The target is a YbjN domain-containing protein. Its binding site is made up largely of helices and loops, rich in leucine and proline and dotted with charged side chains.

Target sequence: MESPPSLQLQSVAQAFGQQGWHCEPVEGREVLEAHFEAHHTHIQLHAQAFAQLNALSIVAECPLTSEPSHLAATLELLMRANKQLTLGSFEFDIDRQQLVFRITNLFDRERFDADIVSSMVHCAIAELDRIVPLVGVLTKTPADLLEDLSLPLLLEREDLLPPVPEEHTPDSLEGGWEEEL

Starting design, a 68-residue minibinder: GKVTKEDVFNAFIDLQYIVIYGKTDEEIYKKYLEFKAKSKVPKDTIEWYFNFLMEKKDDVRALYKGLN

A model of the two together, with the target as the first chain:
Amino acid sequence: MESPPSLQLQSVAQAFGQQGWHCEPVEGREVLEAHFEAHHTHIQLHAQAFAQLNALSIVAECPLTSEPSHLAATLELLMRANKQLTLGSFEFDIDRQQLVFRITNLFDRERFDADIVSSMVHCAIAELDRIVPLVGVLTKTPADLLEDLSLPLLLEREDLLPPVPEEHTPDSLEGGWEEEL
Amino acid sequence: GKVTKEDVFNAFIDLQYIVIYGKTDEEIYKKYLEFKAKSKVPKDTIEWYFNFLMEKKDDVRALYKGLN
């Protein structure tokens, strides 16, 4: 099918443009690809339009190498985090070693509301960036101590992981969600 | 600089383990100084993270039920 992008995908691209977000269409697919530099990680994001359903799926991901000894705990942490979520869910793509956050919405028309699209993207970036330091604690915990690590408490006490220190270079976060090299 | 966000986070995790595995505050401080001297992460950042962890030492240790 060599046709122009759907009206749905065009509206997503327009919403990205309104936010100043650089994105690239994926050849032959109803997908836009973008990259964001979050507080804890670089995020690869895909926005996929499903024109026949008026649906949009936002997928944010970053690499996560999980040793076999840590896989069960990683999945448990993500499932516990999912129980707390209002929108979207975490996934772990075992085959690709990618930590994923997915949020999907059904729209009532072909032109997707730009504020809703923007909110979905912000949500996906924020949630993925939020969980990265928690997963980091888990993955760096020695295998013989994993039974001692309380995953419920780790999720309850995110305040024990400091925010990125305010440094002499706060500019990386001031201009909004712009892609860096 | 070649210091990445991952490097900064890994330094925090390494400092966390120095704090939770140390038997005394003196031992913890000695290991912290050795870590700070060797780290490629800026010294002020290492110091800030260490002070944060020491302020919350009991809560951080509580994350690992077997380390009392």

All structures and binding effects described here are computed predictions, and none is a measurement.

At the start, binder helix 1 lies against the target from P133 to L145 and also reaches L161 and P162. Helix 3 meets the target around L153, R157, L160 and P162, and the loop after it contacts target T141, D148 and L149. Each design below is made from, and compared with, the best one so far, called the working design.

If the starting binder is edited by D14→P and A62→R, it is predicted to bind much less strongly. Binder D14 has no stable target contact, and A62 only grazes target L153. The variant cannot be placed reliably, so its contacts offer no explanation. Proline may disrupt helix 1, though its effect cannot be separated from the arginine's. The start remains the working design.

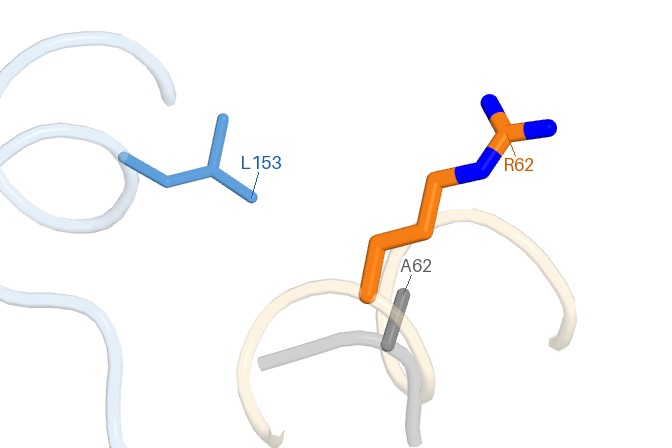
Binder A62→R beside target L153, with the old side chain in gray, the new one in orange and target residues in blue. Each close-up shows one of several predicted models, with close polar atoms joined by dashes; a bond that most other predictions lack is treated as absent in the text.

When introduced together, N10→D and Y17→M improve predicted binding. Binder Y17 hydrogen-bonds to target T141 and rests on P142, whereas M17 only brushes these residues and K140. Position 10 touches target K140 lightly before and after. Elsewhere, binder Y21 gains packing on target P142, and binder Y64 on T141. Aspartate may complement the nearby lysine's charge, or the slimmer methionine may let its neighbours settle. Both edits are carried forward.

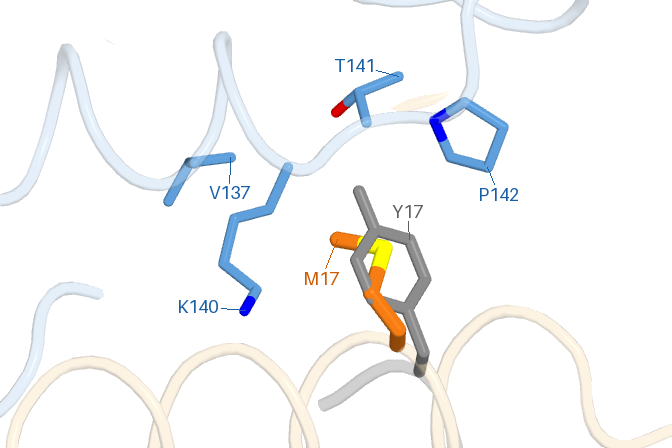
Binder Y17→M with target V137, K140, T141 and P142.

With Q16→N and D59→Y in place, the modelled binder appears to fall far short of the working design. Binder Q16 makes only glancing contact, but D59 forms a salt bridge with target R157 and lies against L160. Tyrosine cannot supply that charge, which is a plausible cause, although the variant has no trustworthy pose to confirm it. Neither edit is kept.

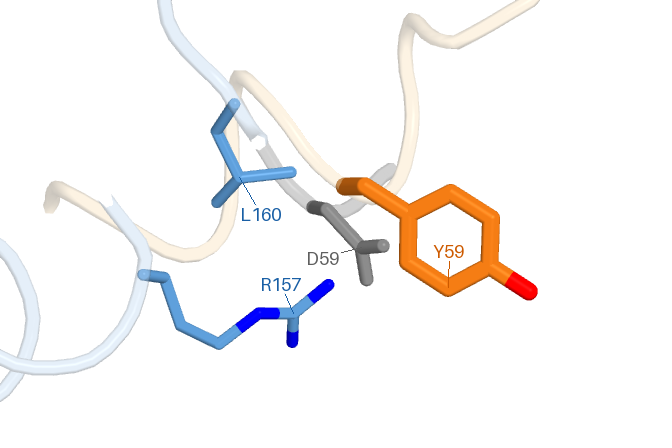
Binder D59→Y with target R157 and L160.

Given L63→R, binding is expected to diminish. The backbone hydrogen bond to target S150 survives, but the side chain trades packing on target L153 and L160 for contact with L154. This leucine-lined patch probably suits a compact hydrophobic group better than a long, charged one. The binder keeps L63.

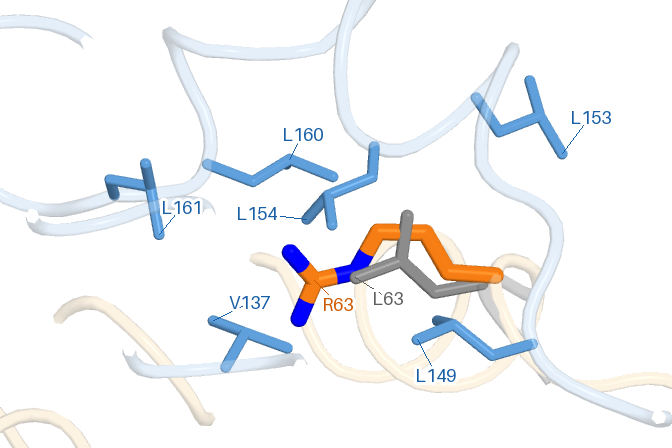
Binder L63→R among target V137, L149, L153, L154, L160 and L161.

The next edit is F12→D, and the predicted hold on the target is looser. Binder F12 covers target L161 and P162, while aspartate reaches only P162. Binder F9 also shifts from target P162 to V132. A short carboxylate seems a poor substitute for a ring on this nonpolar surface, and F12 stays.

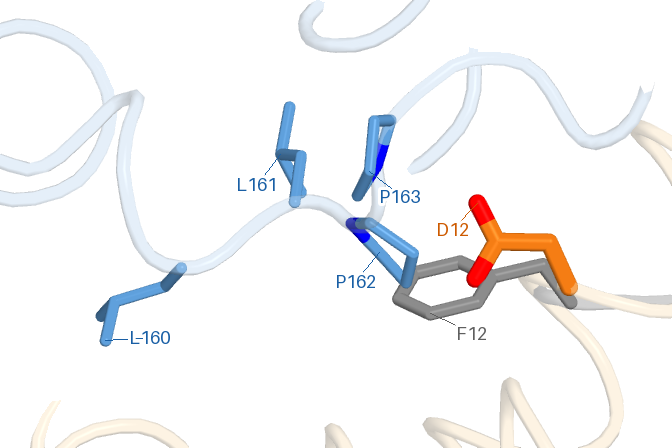
Binder F12→D with target L160 through P163.

If the working design is edited by Q16→I and K65→Y, it is predicted to bind about as strongly. Binder position 16 remains at the fringe of the interface near target V137. K65 makes a backbone hydrogen bond to target D148, which Y65 merely skims. Either that bond contributes little or the two edits offset each other. The working design is unchanged.

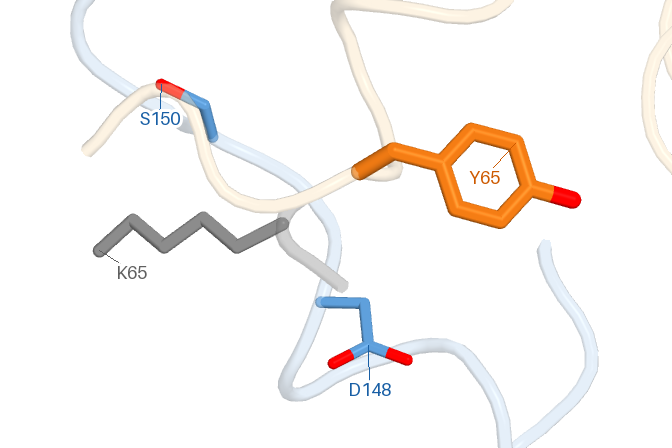
Binder K65→Y with target D148 and S150.

Introduced as a pair, D14→I and F52→L severely impair computed binding. In the working design, binder D14 now forms a salt bridge with target K140, and F52 sits against target L160 and P163. The variant has no dependable placement. Losing the charge pair, shrinking the hydrophobic side chain, or both could be responsible, and the edits are dropped.

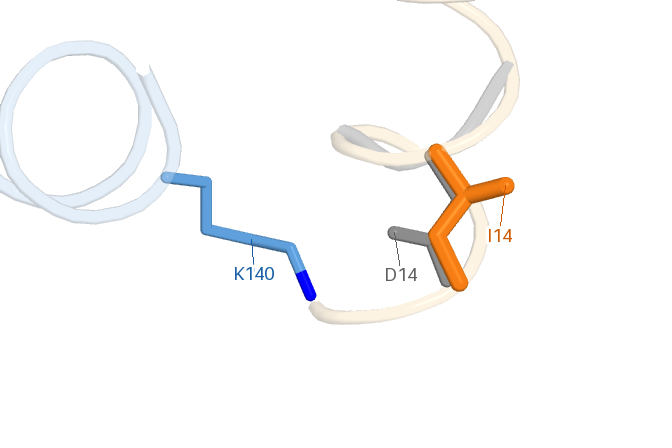
Binder D14→I near target K140, with the variant laid onto the earlier design's pose.

With Y64→M in place, the binder is predicted to underperform the working design. Binder Y64 hydrogen-bonds to target T141 and packs against it, D148 and L149. Methionine contacts target L145, D148 and L149 but loses T141, and binder F52 loses its contact with target L160. Tyrosine is retained, its advantage probably being a ring and a hydroxyl in one side chain.

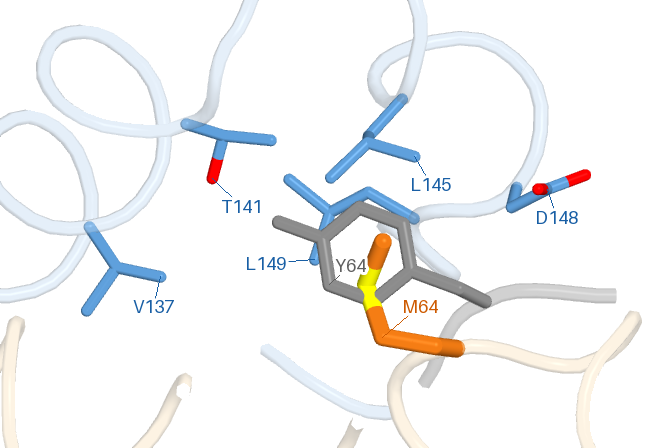
Binder Y64→M with target V137, T141, L145, D148 and L149.

Given A62→Y and Y64→H, weaker binding is expected. Binder Y62 makes fuller contact with target L153 than alanine does. H64 still rests on target T141 and L149, but lacks the hydrogen bond and the D148 contact. This fits the idea that the tyrosine hydroxyl at 64 matters, although position 62 may share the blame. Both edits are set aside.

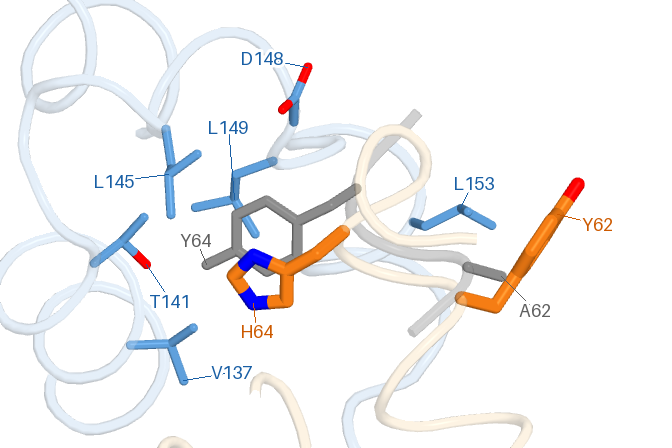
Binder Y64→H and A62→Y with target V137, T141, L145, D148, L149 and L153.

The next design carries I13→Y, and its modelled hold is much tighter. Binder I13 contacts target V137 and K140. Tyrosine keeps both, extends to target G136 and P162, and hydrogen-bonds to the backbone of P133. Binder F9 leaves target P133 and G136 and, along with binder K5, meets target H40. The longer side chain seems to bridge the target's helix and its proline-rich loop while anchoring its polar tip. This becomes the working design.

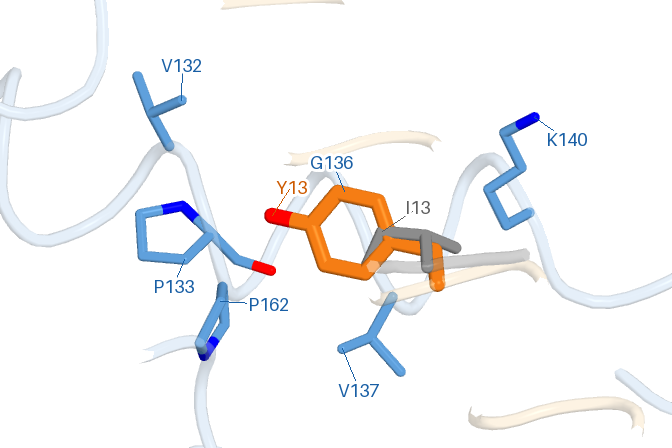
Binder I13→Y with target V132, P133, G136, V137, K140 and P162.

If this binder takes K56→N and Y64→K, it is predicted to bind far less strongly. Binder K56 pairs with target D159 and leans on L160, while Y64 holds its hydrogen bond to target T141. No reliable complex emerges for the variant. The earlier replacements at 64 make the lost tyrosine a likely contributor, but the share due to N56 is unknown. Neither edit is adopted.

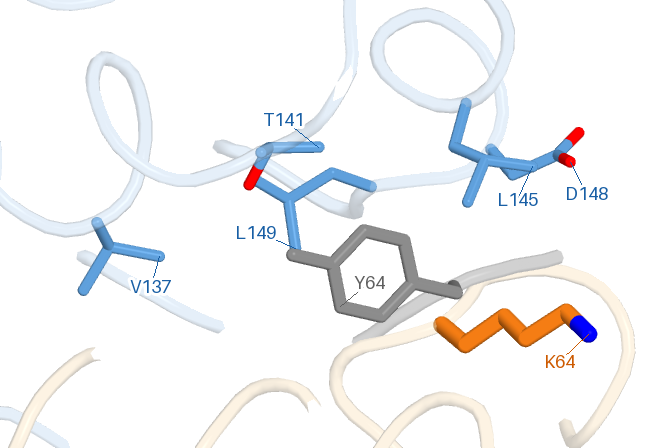
Binder Y64→K with target V137, T141, L145, D148 and L149.

When introduced alone, K56→R has essentially no effect on predicted binding. Arginine keeps the packing on target L160 without the D159 salt bridge, while binder M17 and K65 gain packing on target P142 and D148, respectively. The bridge therefore looks dispensable, or at least easily compensated. The working design keeps K56.

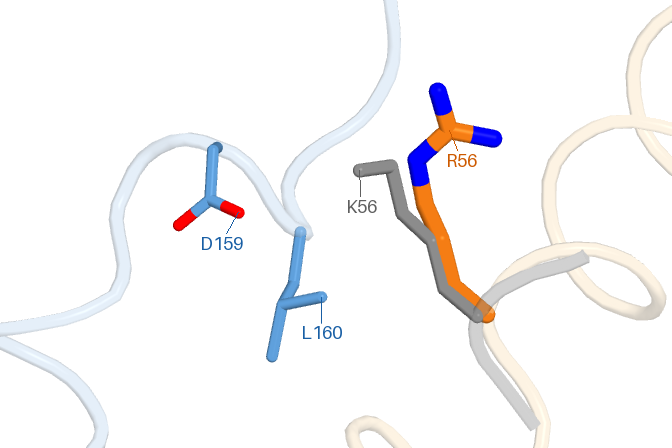
Binder K56→R with target D159 and L160.

With M17→N and Y21→L in place, the modelled binder appears to outbind the working design. Binder N17 replaces methionine's faint contacts with a hydrogen bond to the backbone of target K140. L21 only brushes target P142 and L145, against which Y21 packs. The new bond may outweigh the lost packing, though neither edit is tested alone. Both are carried forward.

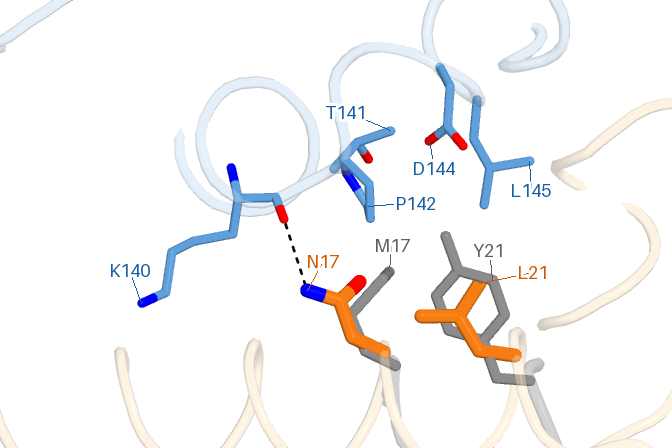
Binder M17→N and Y21→L with target K140, T141, P142, D144 and L145.

Given F12→V and D59→Y, binding is expected to be greatly diminished. Binder F12 spans target L161 to P163, whereas valine touches only P162. Y59 keeps target L160 but loses R157 and the salt bridge. Despite some new packing elsewhere, binder K5 and V8 also lose contact with target H168, and binder F9 with target P162. Both edits plausibly contribute, in line with the earlier designs at these positions, and neither is kept.

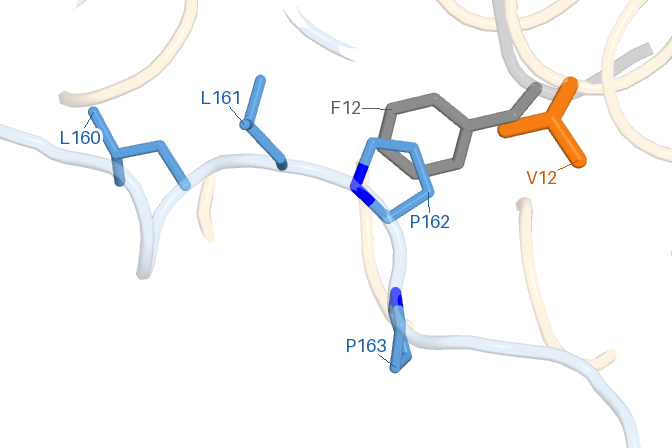
Binder F12→V with target L160 through P163.

The edits Y13→L and Y49→V give a looser predicted hold. Binder L13 retains target G136, V137 and K140 but gives up P162 and the hydrogen bond to P133. Binder Y49 lies against target P163 and hydrogen-bonds to its backbone, whereas V49 makes no lasting contact. The contacts with target H168 disappear too. The shorter nonpolar side chains probably cost both reach and polar anchoring, and both tyrosines stay.

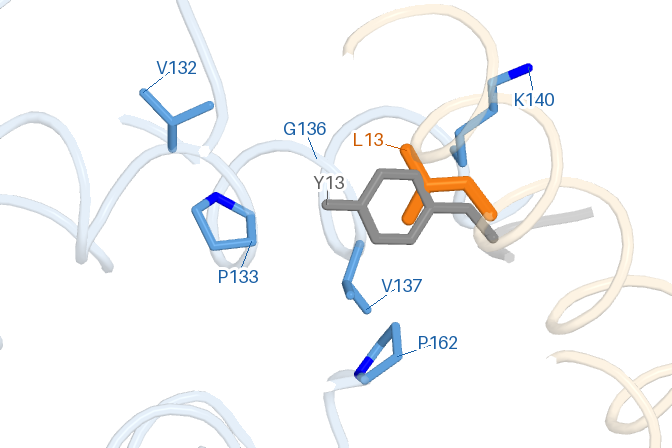
Binder Y13→L with target V132, P133, G136, V137, K140 and P162.

The best design overall differs from the start by N10→D, I13→Y, Y17→N and Y21→L. It is predicted to bind far better than the start, and its interface is modelled with confidence.

Final sequence: GKVTKEDVFDAFYDLQNIVILGKTDEEIYKKYLEFKAKSKVPKDTIEWYFNFLMEKKDDVRALYKGLN

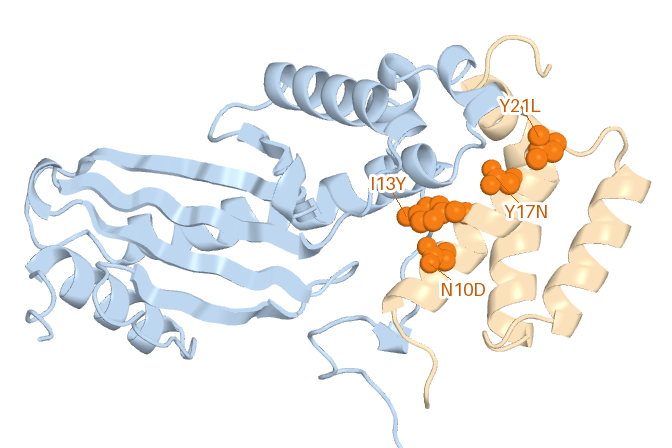
The whole final complex, with the target in pale blue, the binder in pale orange and the side chains that differ from the start as orange spheres.

Against this target, the predictions favor aromatic packing combined with well-placed hydrogen bonds. Single edits give the clearest evidence: binder position 13 prefers a tyrosine that reaches the backbone of target P133, position 12 a phenylalanine over target L161 to P163, position 63 a leucine against target L153 and L160, and position 64 a tyrosine bonded to target T141.

Paired edits give more tentative support to acidic binder residues at 10 and 14 near target K140 and at 59 opposite target R157. The same goes for aromatics at binder 49 and 52 along target P163, and for asparagine at 17 together with leucine at 21. Binder 56 accepts lysine or arginine, and 16 and 65 tolerate isoleucine and tyrosine as a pair. The predictions argue against putting charge on the hydrophobic contacts, shrinking the aromatic anchors, removing the acids at 14 and 59 and, probably, placing proline within helix 1.